User: The target is a DUF5063 domain-containing protein, or possibly one domain of it, and the binder is an 81-residue minibinder.

Target sequence: MGEQPLPGPAAAEPVGPELAALAAGTAAGARAYLSTVTEVATGRMDSTALSVLLLAVSQALLSGAHLGAVADVVPARRFEPDAGPDPDVDPVRAGLANVLDGLDDYADVVDPLTDAKLVRGALSDDLASVAADLEHGLRHFERGDVTEALWWWQFSYLSSWGSRASAALRVLQSLLAHLRLDVDAEVVADAEFDALHP

Starting binder: MTRAEKLKHYYFLAFEKLKKYKKELDEVIEEMEKNAGDEEKSKELYKKYRHAKRKVDTYAHMVLWFGKIWKKAEKEEAAAQ

Here is the predicted structure of the unmutated complex.
């Protein structure tokens, strides 16, 4: 008679309660991000797409900041960074590129600390890359490999998706600001003229 | 297996993956050069390029990360002697 009823005591040593809560919270955030960008990629979200993406990226970065606040997590039982075939995020990337047509390209630097050369980025690439990294950690988490999921999310936050999400955040906020604050220069000039000549 | 020995093993696993994907990246770049005039083929190859490049970047960072913590663990274990 096996020991009942420990839920998948699986191969992993239990994490402490703070890391367990972090992993569950990160998993929930990863699922929400994936659901959101996939829905936006369908092209069925009209004028709300930028605000929805900005919120999704902001929430993912909050999860990343929590991951960055804890000590380095090391895989406990096994090291298998590929938890199966890579997520195929190209449909999400392509859908986002279509939704962001004309708004997708932006200028950035290679590394704000060490290399200020200009490069071109694409929001659709950034958002899909973040999705791939978050999904990879979810595969570990769904198998019960909590330490491996935390390790992957933390490692990839520091090495990849954190910087890509941060770049996307800045660009999405700028796009929103341009759409909300830009006014037709002729309209402004006419309003000033009218105010001066009642 | 000590912590340092485990981390050394992970370093070499990541390094083997890096070599594999660097080879795939080089092969895709070569194919893209051979097919530069073929618009349909170039689109297909660029998709493969993105995949290979992502894997190379991931494993390059992983090699550096495991290398660092492996050496740290060796120092700690030596100091405990």
């Amino acid at each position: 008679m096996g020991e009942q009823p420990l839920p998948g005591p699986a191969a992993a040593e239990p994490v402490g309660p703070e890391l367990a809560a972090l992993a569950a919270g990160t998993a929930a955030g990863a699922r929400a991000y994936l659901s959101t960008v996939t829905e936006v990629a369908t092209g069925r979200m009209d004028s709300t797409a930028l605000s929805v993406l900005l919120l999704a990226v902001s929430q993912a970065l909050l999860s990343g900041a929590h991951l960055g606040a804890v000590a380095d997590v090391v895989p406990a039982r096994r090291f298998e960074p590929d938890a199966g075939p890579d997520p195929d995020v190209d449909p999400v990337r392509a859908g986002l590129a279509n939704v962001l047509d004309g708004l997708d390209d932006y200028a950035d630097v290679v590394d704000p600390l060490t290399d200020a050369k200009l490069v071109r980025g694409a929001l659709s690439d950034d958002l899909a890359s973040v999705a791939a990294d978050l999904e990879h950690g979810l595969r570990h988490f769904e198998r019960g490999d909590v330490t491996e999921a935390l390790w992957w999310w933390q490692f990839s936050y520091l090495s990849s998706w954190g910087s890509r999400a941060s770049a996307a955040l800045r660009v999405l906020q700028s796009l929103l600001a341009h759409l909300r604050l830009d006014v037709d220069a002729e309209v402004v000039a006419d309003a000033e003229f009218d105010a001066l000549h009642p | 297996m000590t912590r340092a020995e485990k981390l050394k093993h992970y370093y070499f696993l990541a390094f083997e993956k890096l070599k594999k994907y660097k080879k795939e990246l080089d092969e895709v770049i070569e194919e893209m050069e051979k097919n530069a005039g073929d618009e349909e083929k170039s689109k297909e190859l660029y998709k493969k390029y993105r995949h290979a490049k992502r894997k190379v970047d991931t494993y390059a960072h992983m090699v550096l990360w495991f290398g660092k913590i492996w050496k740290k663990a060796e120092k700690e274990e030596a100091a405990a002697q």

What is the site like?

Model: A long target loop, Asp72 to Pro87, mixes acidic and nonpolar residues. Neighbouring helices add aromatic Trp151, Trp152 and Phe155, and a polar stretch including Asp90, Arg93, Asp125, Ser129 and Asp133. All structures and outcomes here come from computation rather than measurement. Each variant is compared with the reference, the best design so far.

User: What does Y10R+R50Y+K55F do? Binder Tyr10 rests on target Pro75 and Phe79, Arg50 pairs with target Asp90, and Lys55 with target Asp82 and Asp86.

Model: It ranks far lower, and no reliable binding arrangement emerges. Removing an aromatic contact and salt bridges together may be too much, but no single swap can be blamed.

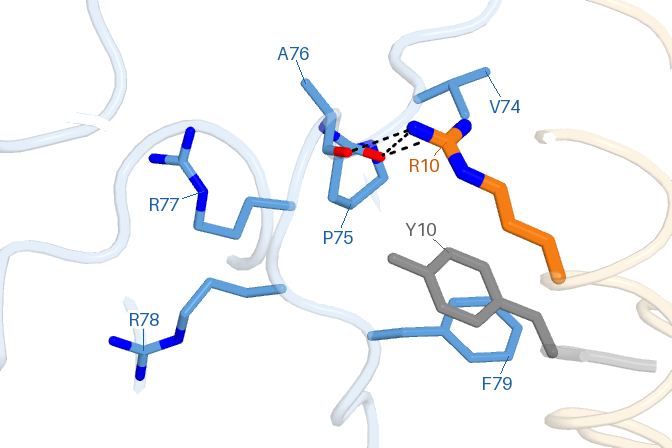
Y10R beside target residues Val74 to Phe79, with the old side chain gray, the new one orange and the target blue. These views use one predicted model apiece and draw its polar contacts as dashes; only those that persist from model to model count as bonds in the text.

User: And R54H+Y59E? Binder Arg54 forms a salt bridge with target Asp133, and Tyr59 lies against target Pro81.

Model: This ranks far lower. His54 only grazes the target, and Glu59 finds no stable partner. Placing a negative charge near the acidic loop plausibly adds to the cost of the lost contacts.

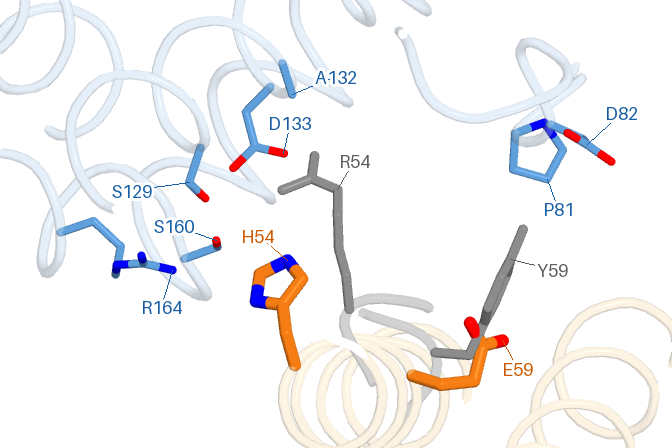
R54H+Y59E with target Pro81, Asp82, Ser129 and Asp133.

User: What about H51Q+R54I+H61R? Binder His51 hydrogen-bonds to target Asp86, Arg54 pairs with target Asp133, and His61 meets target Phe155 and Ser159.

Model: The ranking holds level, so the reference stays. Gln51 and Ile54 make no lasting contact, while Arg61 keeps both partners and hydrogen-bonds to the target's Ser159 backbone. Gains may offset losses, so Arg54 is not indispensable here.

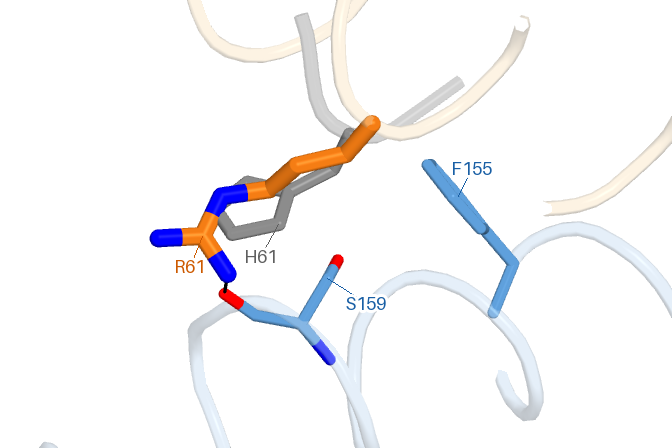
H61R with target Phe155 and Ser159.

User: How does R3K+L13M+R54F fare? Binder Arg3 brushes target Val74, Leu13 touches target Phe79, and Arg54 has its salt bridge.

Model: It ranks lower. Lys3 has no partner, Met13 still meets Phe79, and Phe54 only skims Asp133. The salt bridge may be missed because no clear new contact at the swapped positions replaces it.

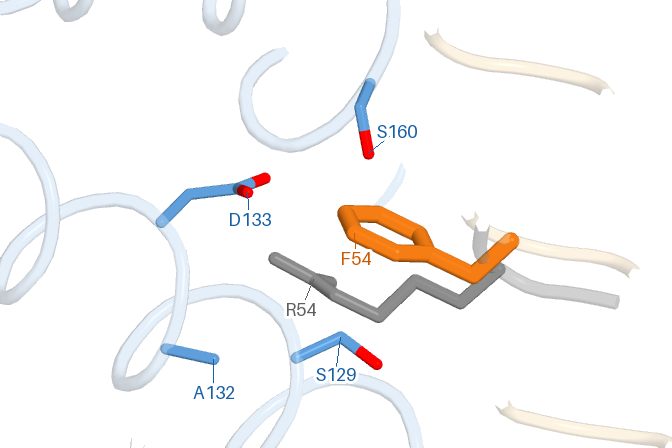
R54F with target Ser129, Ala132, Asp133 and Ser160.

User: And K6L+H9E? Binder Lys6 hydrogen-bonds to the target's Ala76 backbone, while His9 has no regular partner.

Model: The rank is essentially unchanged, and neither swap is kept. Leu6 leans on Ala76 and Glu9 just reaches target Arg78, apparently an even trade.

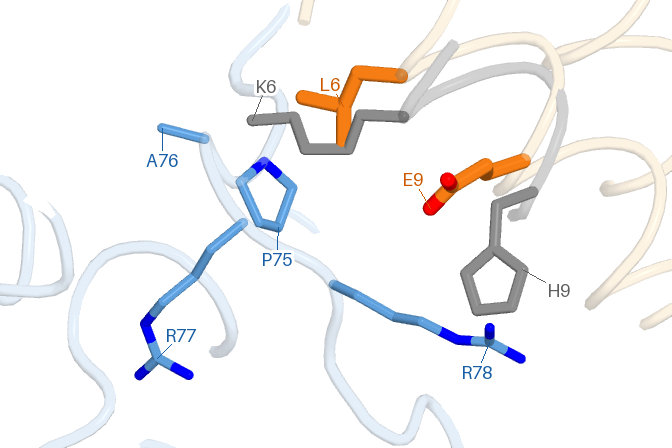
K6L+H9E with target residues Pro75 to Arg78.

User: What happens with K20A+R50Y? Binder Lys20 makes no consistent contact, and Arg50 pairs with target Asp90 while lying against target Arg93.

Model: It ties with the reference, which stays. Neither new residue engages the target. Relief from having two positive charges together may balance the lost salt bridge.

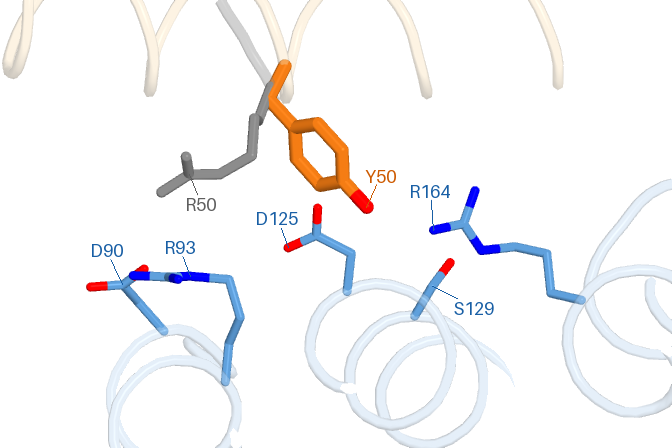
R50Y with target Asp90, Arg93, Asp125 and Ser129.

User: And H61S+M62Y? Binder His61 touches target Phe155 and Ser159, and Met62 nestles among target Phe79, Pro81, Trp151 and Phe155.

Model: The pair ranks far lower. Ser61 loses Ser159, and Tyr62 exchanges Pro81 for target Trp152. A rigid ring may fit this hollow less well than flexible methionine, though shortening residue 61 could also matter.

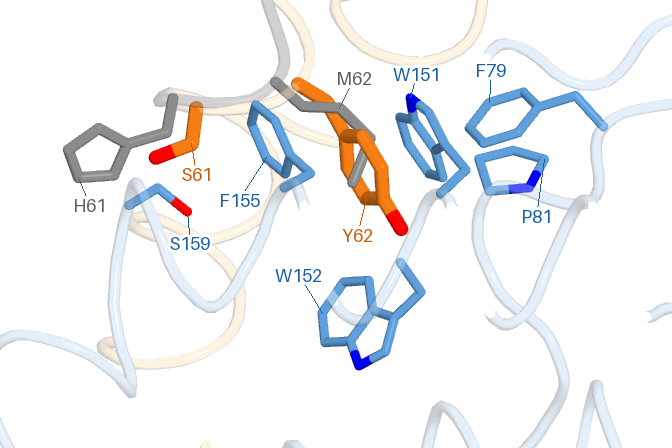
H61S+M62Y with target Phe79, Pro81, Trp151, Trp152, Phe155 and Ser159.

User: What of A14S+K55R? Binder Ala14 grazes target Phe79, and Lys55 bridges target Asp82 and Asp86.

Model: It ranks about the same and is not adopted. Ser14 remains marginal and Arg55 makes the same salt bridges, suggesting that either positive side chain serves.

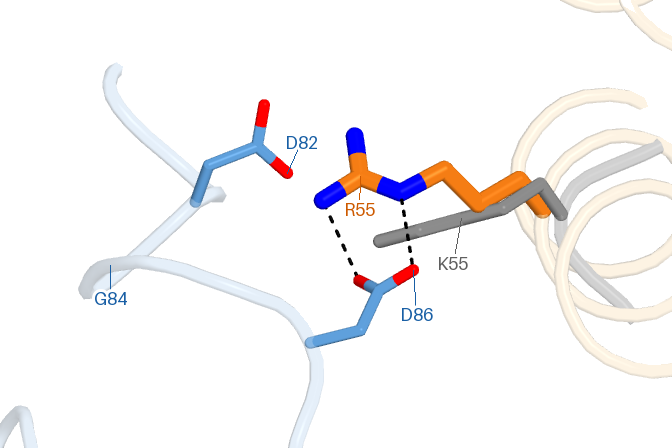
K55R with target Asp82, Gly84 and Asp86.

User: How about H9E+K17L+W65F? Binder His9 is unengaged, Lys17 pairs with target Asp82, and Trp65 covers target Asp72, Val74, Trp151 and Phe155.

Model: This ranks higher and becomes the reference. Glu9 has no firm partner, Leu17 lies against Asp82, and Phe65 retains Asp72 and Phe155. Binder Lys20 takes over the Asp82 salt bridge, and Tyr10 gains a hydrogen bond to the target's Pro75 backbone. The smaller ring may let the helices settle better, but the credit cannot be divided.

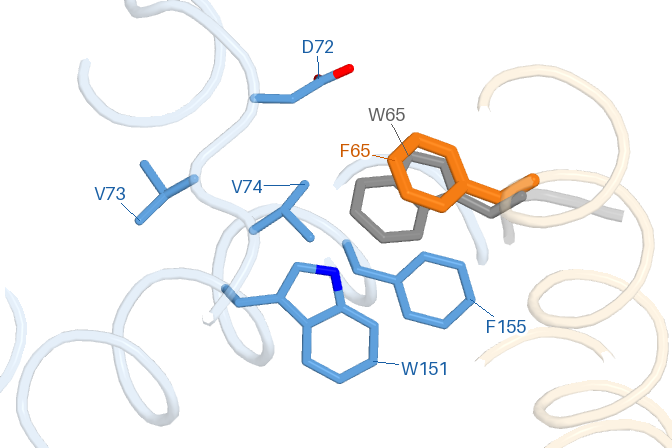
W65F with target Asp72, Val74, Trp151 and Phe155.

User: From there, what does L17D+R50K do? Binder Leu17 touches target Asp82, and Arg50 still meets target Asp90 and Arg93.

Model: The variant ranks far lower. The binder shifts, Asp17 pairs with target Arg78, Lys50 loses contact, and binder Tyr10 leaves target Val74 and Pro75. Repulsion between Asp17 and Asp82 could drive the move.

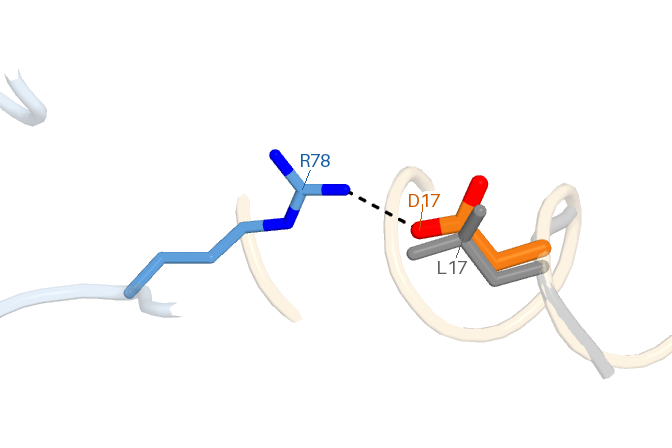
L17D with target Arg78, the reference binder overlaid on the variant's pose.

User: And Y10F+F66N? Binder Tyr10 contacts target Val74, Pro75 and Phe79, while Phe66 sits against target Phe79 and Trp151.

Model: Together they rank far lower. Phe10 keeps the packing but loses the backbone hydrogen bond, and Asn66 disengages. A small polar residue probably leaves the aromatic patch uncovered, although the missing hydroxyl may contribute.

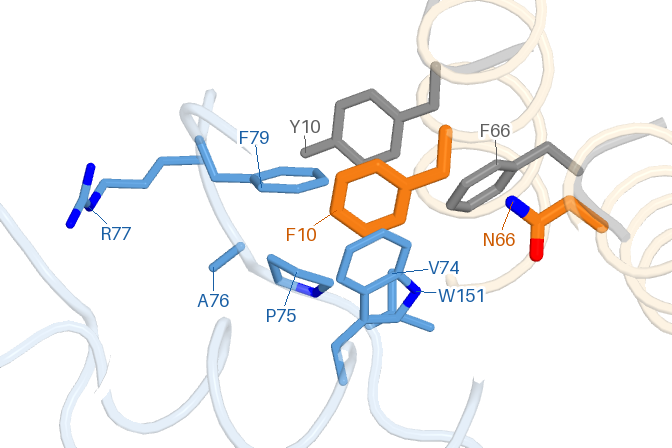
Y10F+F66N with target Val74, Pro75, Phe79 and Trp151.

User: What about K6L+R50Y? Binder Lys6 hydrogen-bonds to the target's Ala76 backbone, and Arg50 lies by target Asp90 and Arg93.

Model: It ranks higher, and both swaps enter the reference. The pose shifts: Leu6 meets target Arg78, which now pairs with binder Glu9. Tyr50 rests on target Arg93, Asp125 and Ser129, hydrogen-bonding to the backbone of the latter two. A neutral ring plausibly suits Arg93 better than another positive charge. Each swap appeared earlier in a variant that only tied, so the benefit seems to depend on their combination or the swaps already kept.

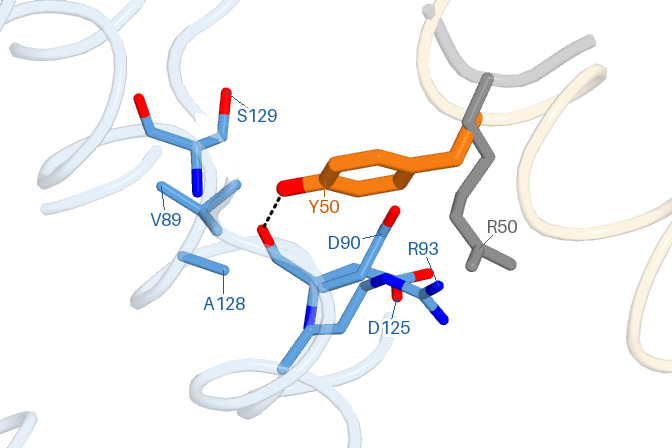
R50Y with target Asp90, Arg93, Asp125 and Ser129.

User: And Y59R+F65L? Binder Tyr59 now hydrogen-bonds to target Asp82 and the Ala83 backbone, while Phe65 contacts target Val74, Trp151 and Phe155.

Model: This ranks far lower. Arg59 forms a salt bridge with Asp82 but loses Ala83, and Leu65 keeps only Phe155. The charge pair apparently cannot make up for what the two rings provided.

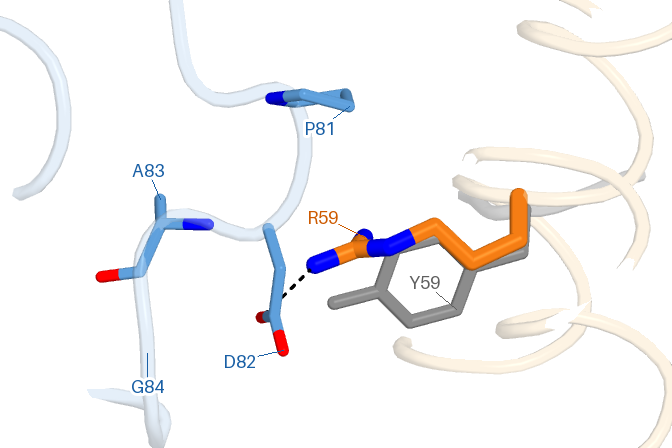
Y59R with target residues Pro81 to Gly84.

User: How does K47Y+F65S compare? Binder Lys47 rests on target Asp90, and Phe65 spans target Val74, Trp151 and Phe155.

Model: It falls far below the reference. In a shifted pose, Tyr47 reaches target Arg93, Asp125 and Ala128, while binder Tyr46 loses Arg93 and Asp125. Ser65 scarcely reaches Phe155. Competition between the tyrosines and lost nonpolar cover are both plausible causes.

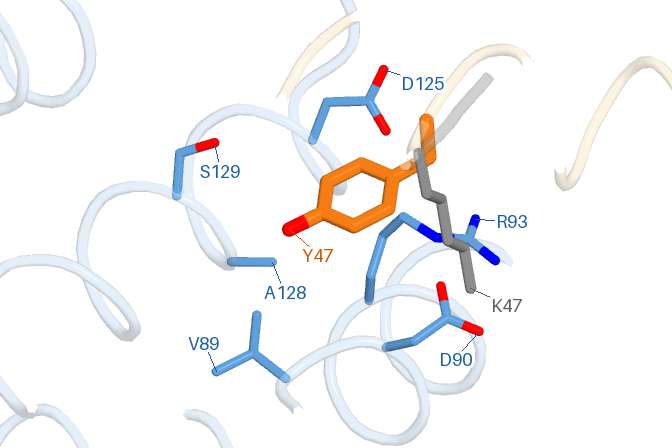
K47Y with target Asp90, Arg93, Asp125 and Ala128, the reference binder overlaid on the variant's pose.

User: And R54A+H61E+F66P? Binder Arg54 now links target Asp86, Ser129 and Asp133. His61 touches target Phe155 and Ser159, and Phe66 meets target Phe79, Pro81 and Trp151.

Model: The trio ranks far lower, with no trustworthy pose. Alanine cannot sustain the polar network, glutamate adds charge against an acidic target, and proline tends to break helices. Any of these could be responsible.

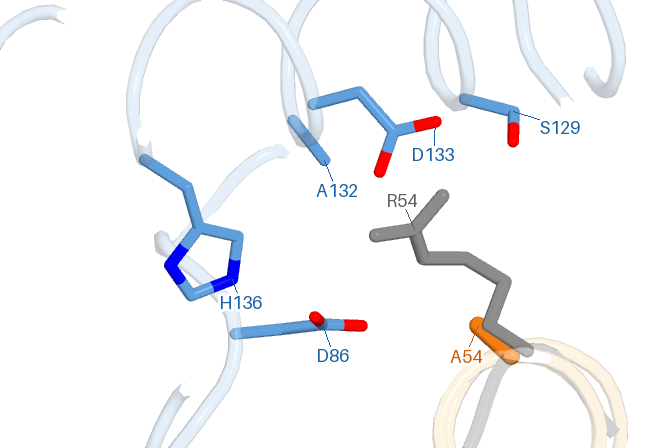
R54A with target Asp86, Ser129 and Asp133, the variant overlaid on the reference pose.

User: What about R3W+D57N+Y59F? Binder Arg3 skims target Val74 to Ala76, Asp57 grazes target Arg164, and Tyr59 hydrogen-bonds to target Asp82 and Ala83.

Model: It ranks far lower. Trp3 settles on Val74 and Ala76, Asn57 hydrogen-bonds to the target's Ser159 backbone, and Phe59 touches target Pro81 and Asp82. Losing the tyrosine's hydrogen bonds may outweigh these additions, though that swap is not isolated.

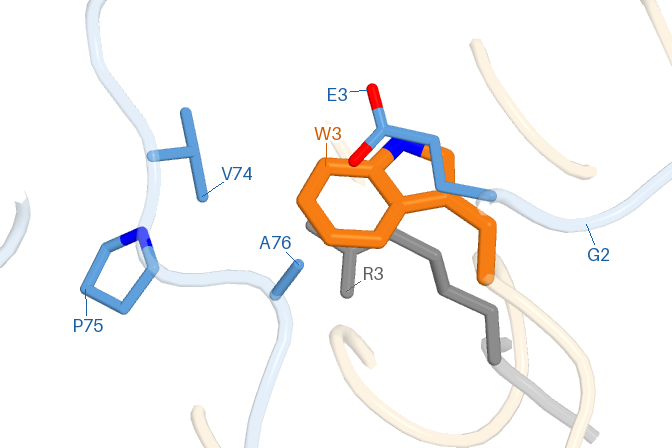
R3W with target Val74, Pro75 and Ala76.

User: And H61I+F65L? Binder His61 and Phe65 share target Phe155, and also reach target Ser159 and target Val74 and Trp151, respectively.

Model: The result ranks far lower. Ile61 keeps its partners, but Leu65 again holds only Phe155, and the binder shifts. The repeated loss suggests that leucine is too small to span this patch.

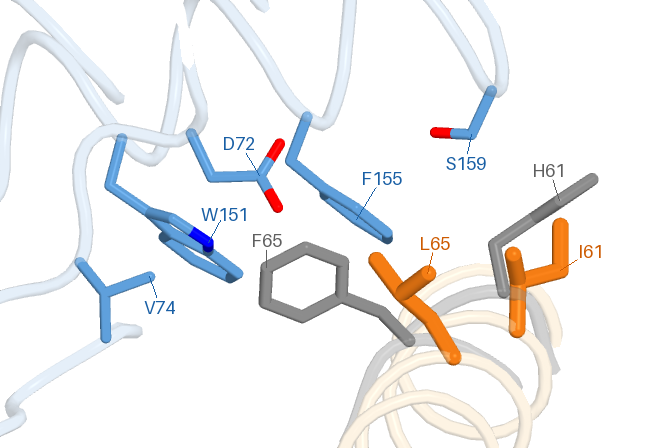
H61I+F65L with target Val74, Trp151, Phe155 and Ser159.

User: What does L13R+R54T do? Binder Leu13 lies on target Pro81, and Arg54 connects target Asp86, Ser129 and Asp133.

Model: It ranks far lower. Arg13 pairs with target Glu80 instead, and Thr54 only brushes target Arg164. Threonine is probably too short for the polar network, and the lost leucine packing may add to the cost.

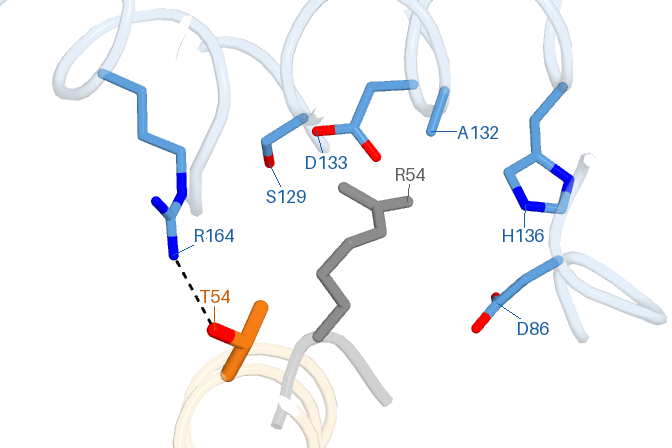
R54T with target Asp86, Ser129, Asp133 and Arg164.

User: Which design is best overall?

Model: The one carrying K6L+H9E+K17L+R50Y+W65F. It ranks far higher than the start, and its interface is predicted with confidence.

Final binder: MTRAELLKEYYFLAFELLKKYKKELDEVIEEMEKNAGDEEKSKELYKKYYHAKRKVDTYAHMVLFFGKIWKKAEKEEAAAQ

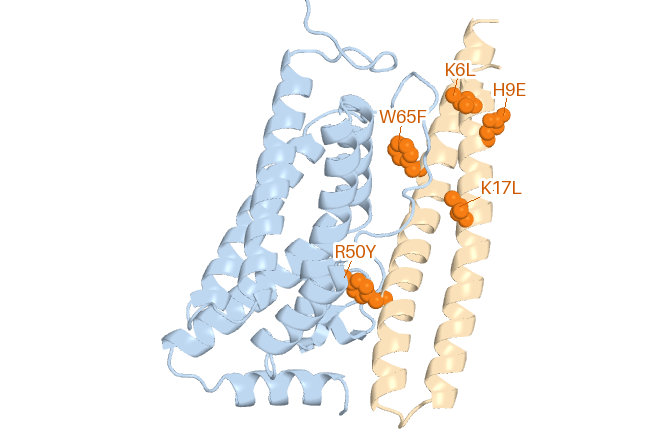
The whole final complex, with the target pale blue, the binder pale orange and side chains that differ from the start as orange spheres.

User: So what does this target want from a binder?

Model: The predictions favor nonpolar cover over target Val74, Phe79, Pro81, Trp151 and Phe155, supplied by binder Met62, Phe65, Phe66 and Ile69, with His61 alongside. Along the target loop, they favor binder leucines at 6, 13 and 17, Glu9 facing target Arg78, and tyrosines at 10 and 59 that can hydrogen-bond.

On the polar side, they favor binder Tyr46 and Tyr50 against target Arg93 and Asp125, with His51, Arg54 and Lys55 serving target Asp86, Asp90 and Asp133. Arg54 seems more important in the final pose than at the start.

They disfavor acidic residues at binder positions 17, 59 and 61, small or nonaromatic ones at 65 and 66, tyrosine at 62, and losing the hydroxyl at 59. Since every variant combines swaps, these preferences for individual positions remain inferences.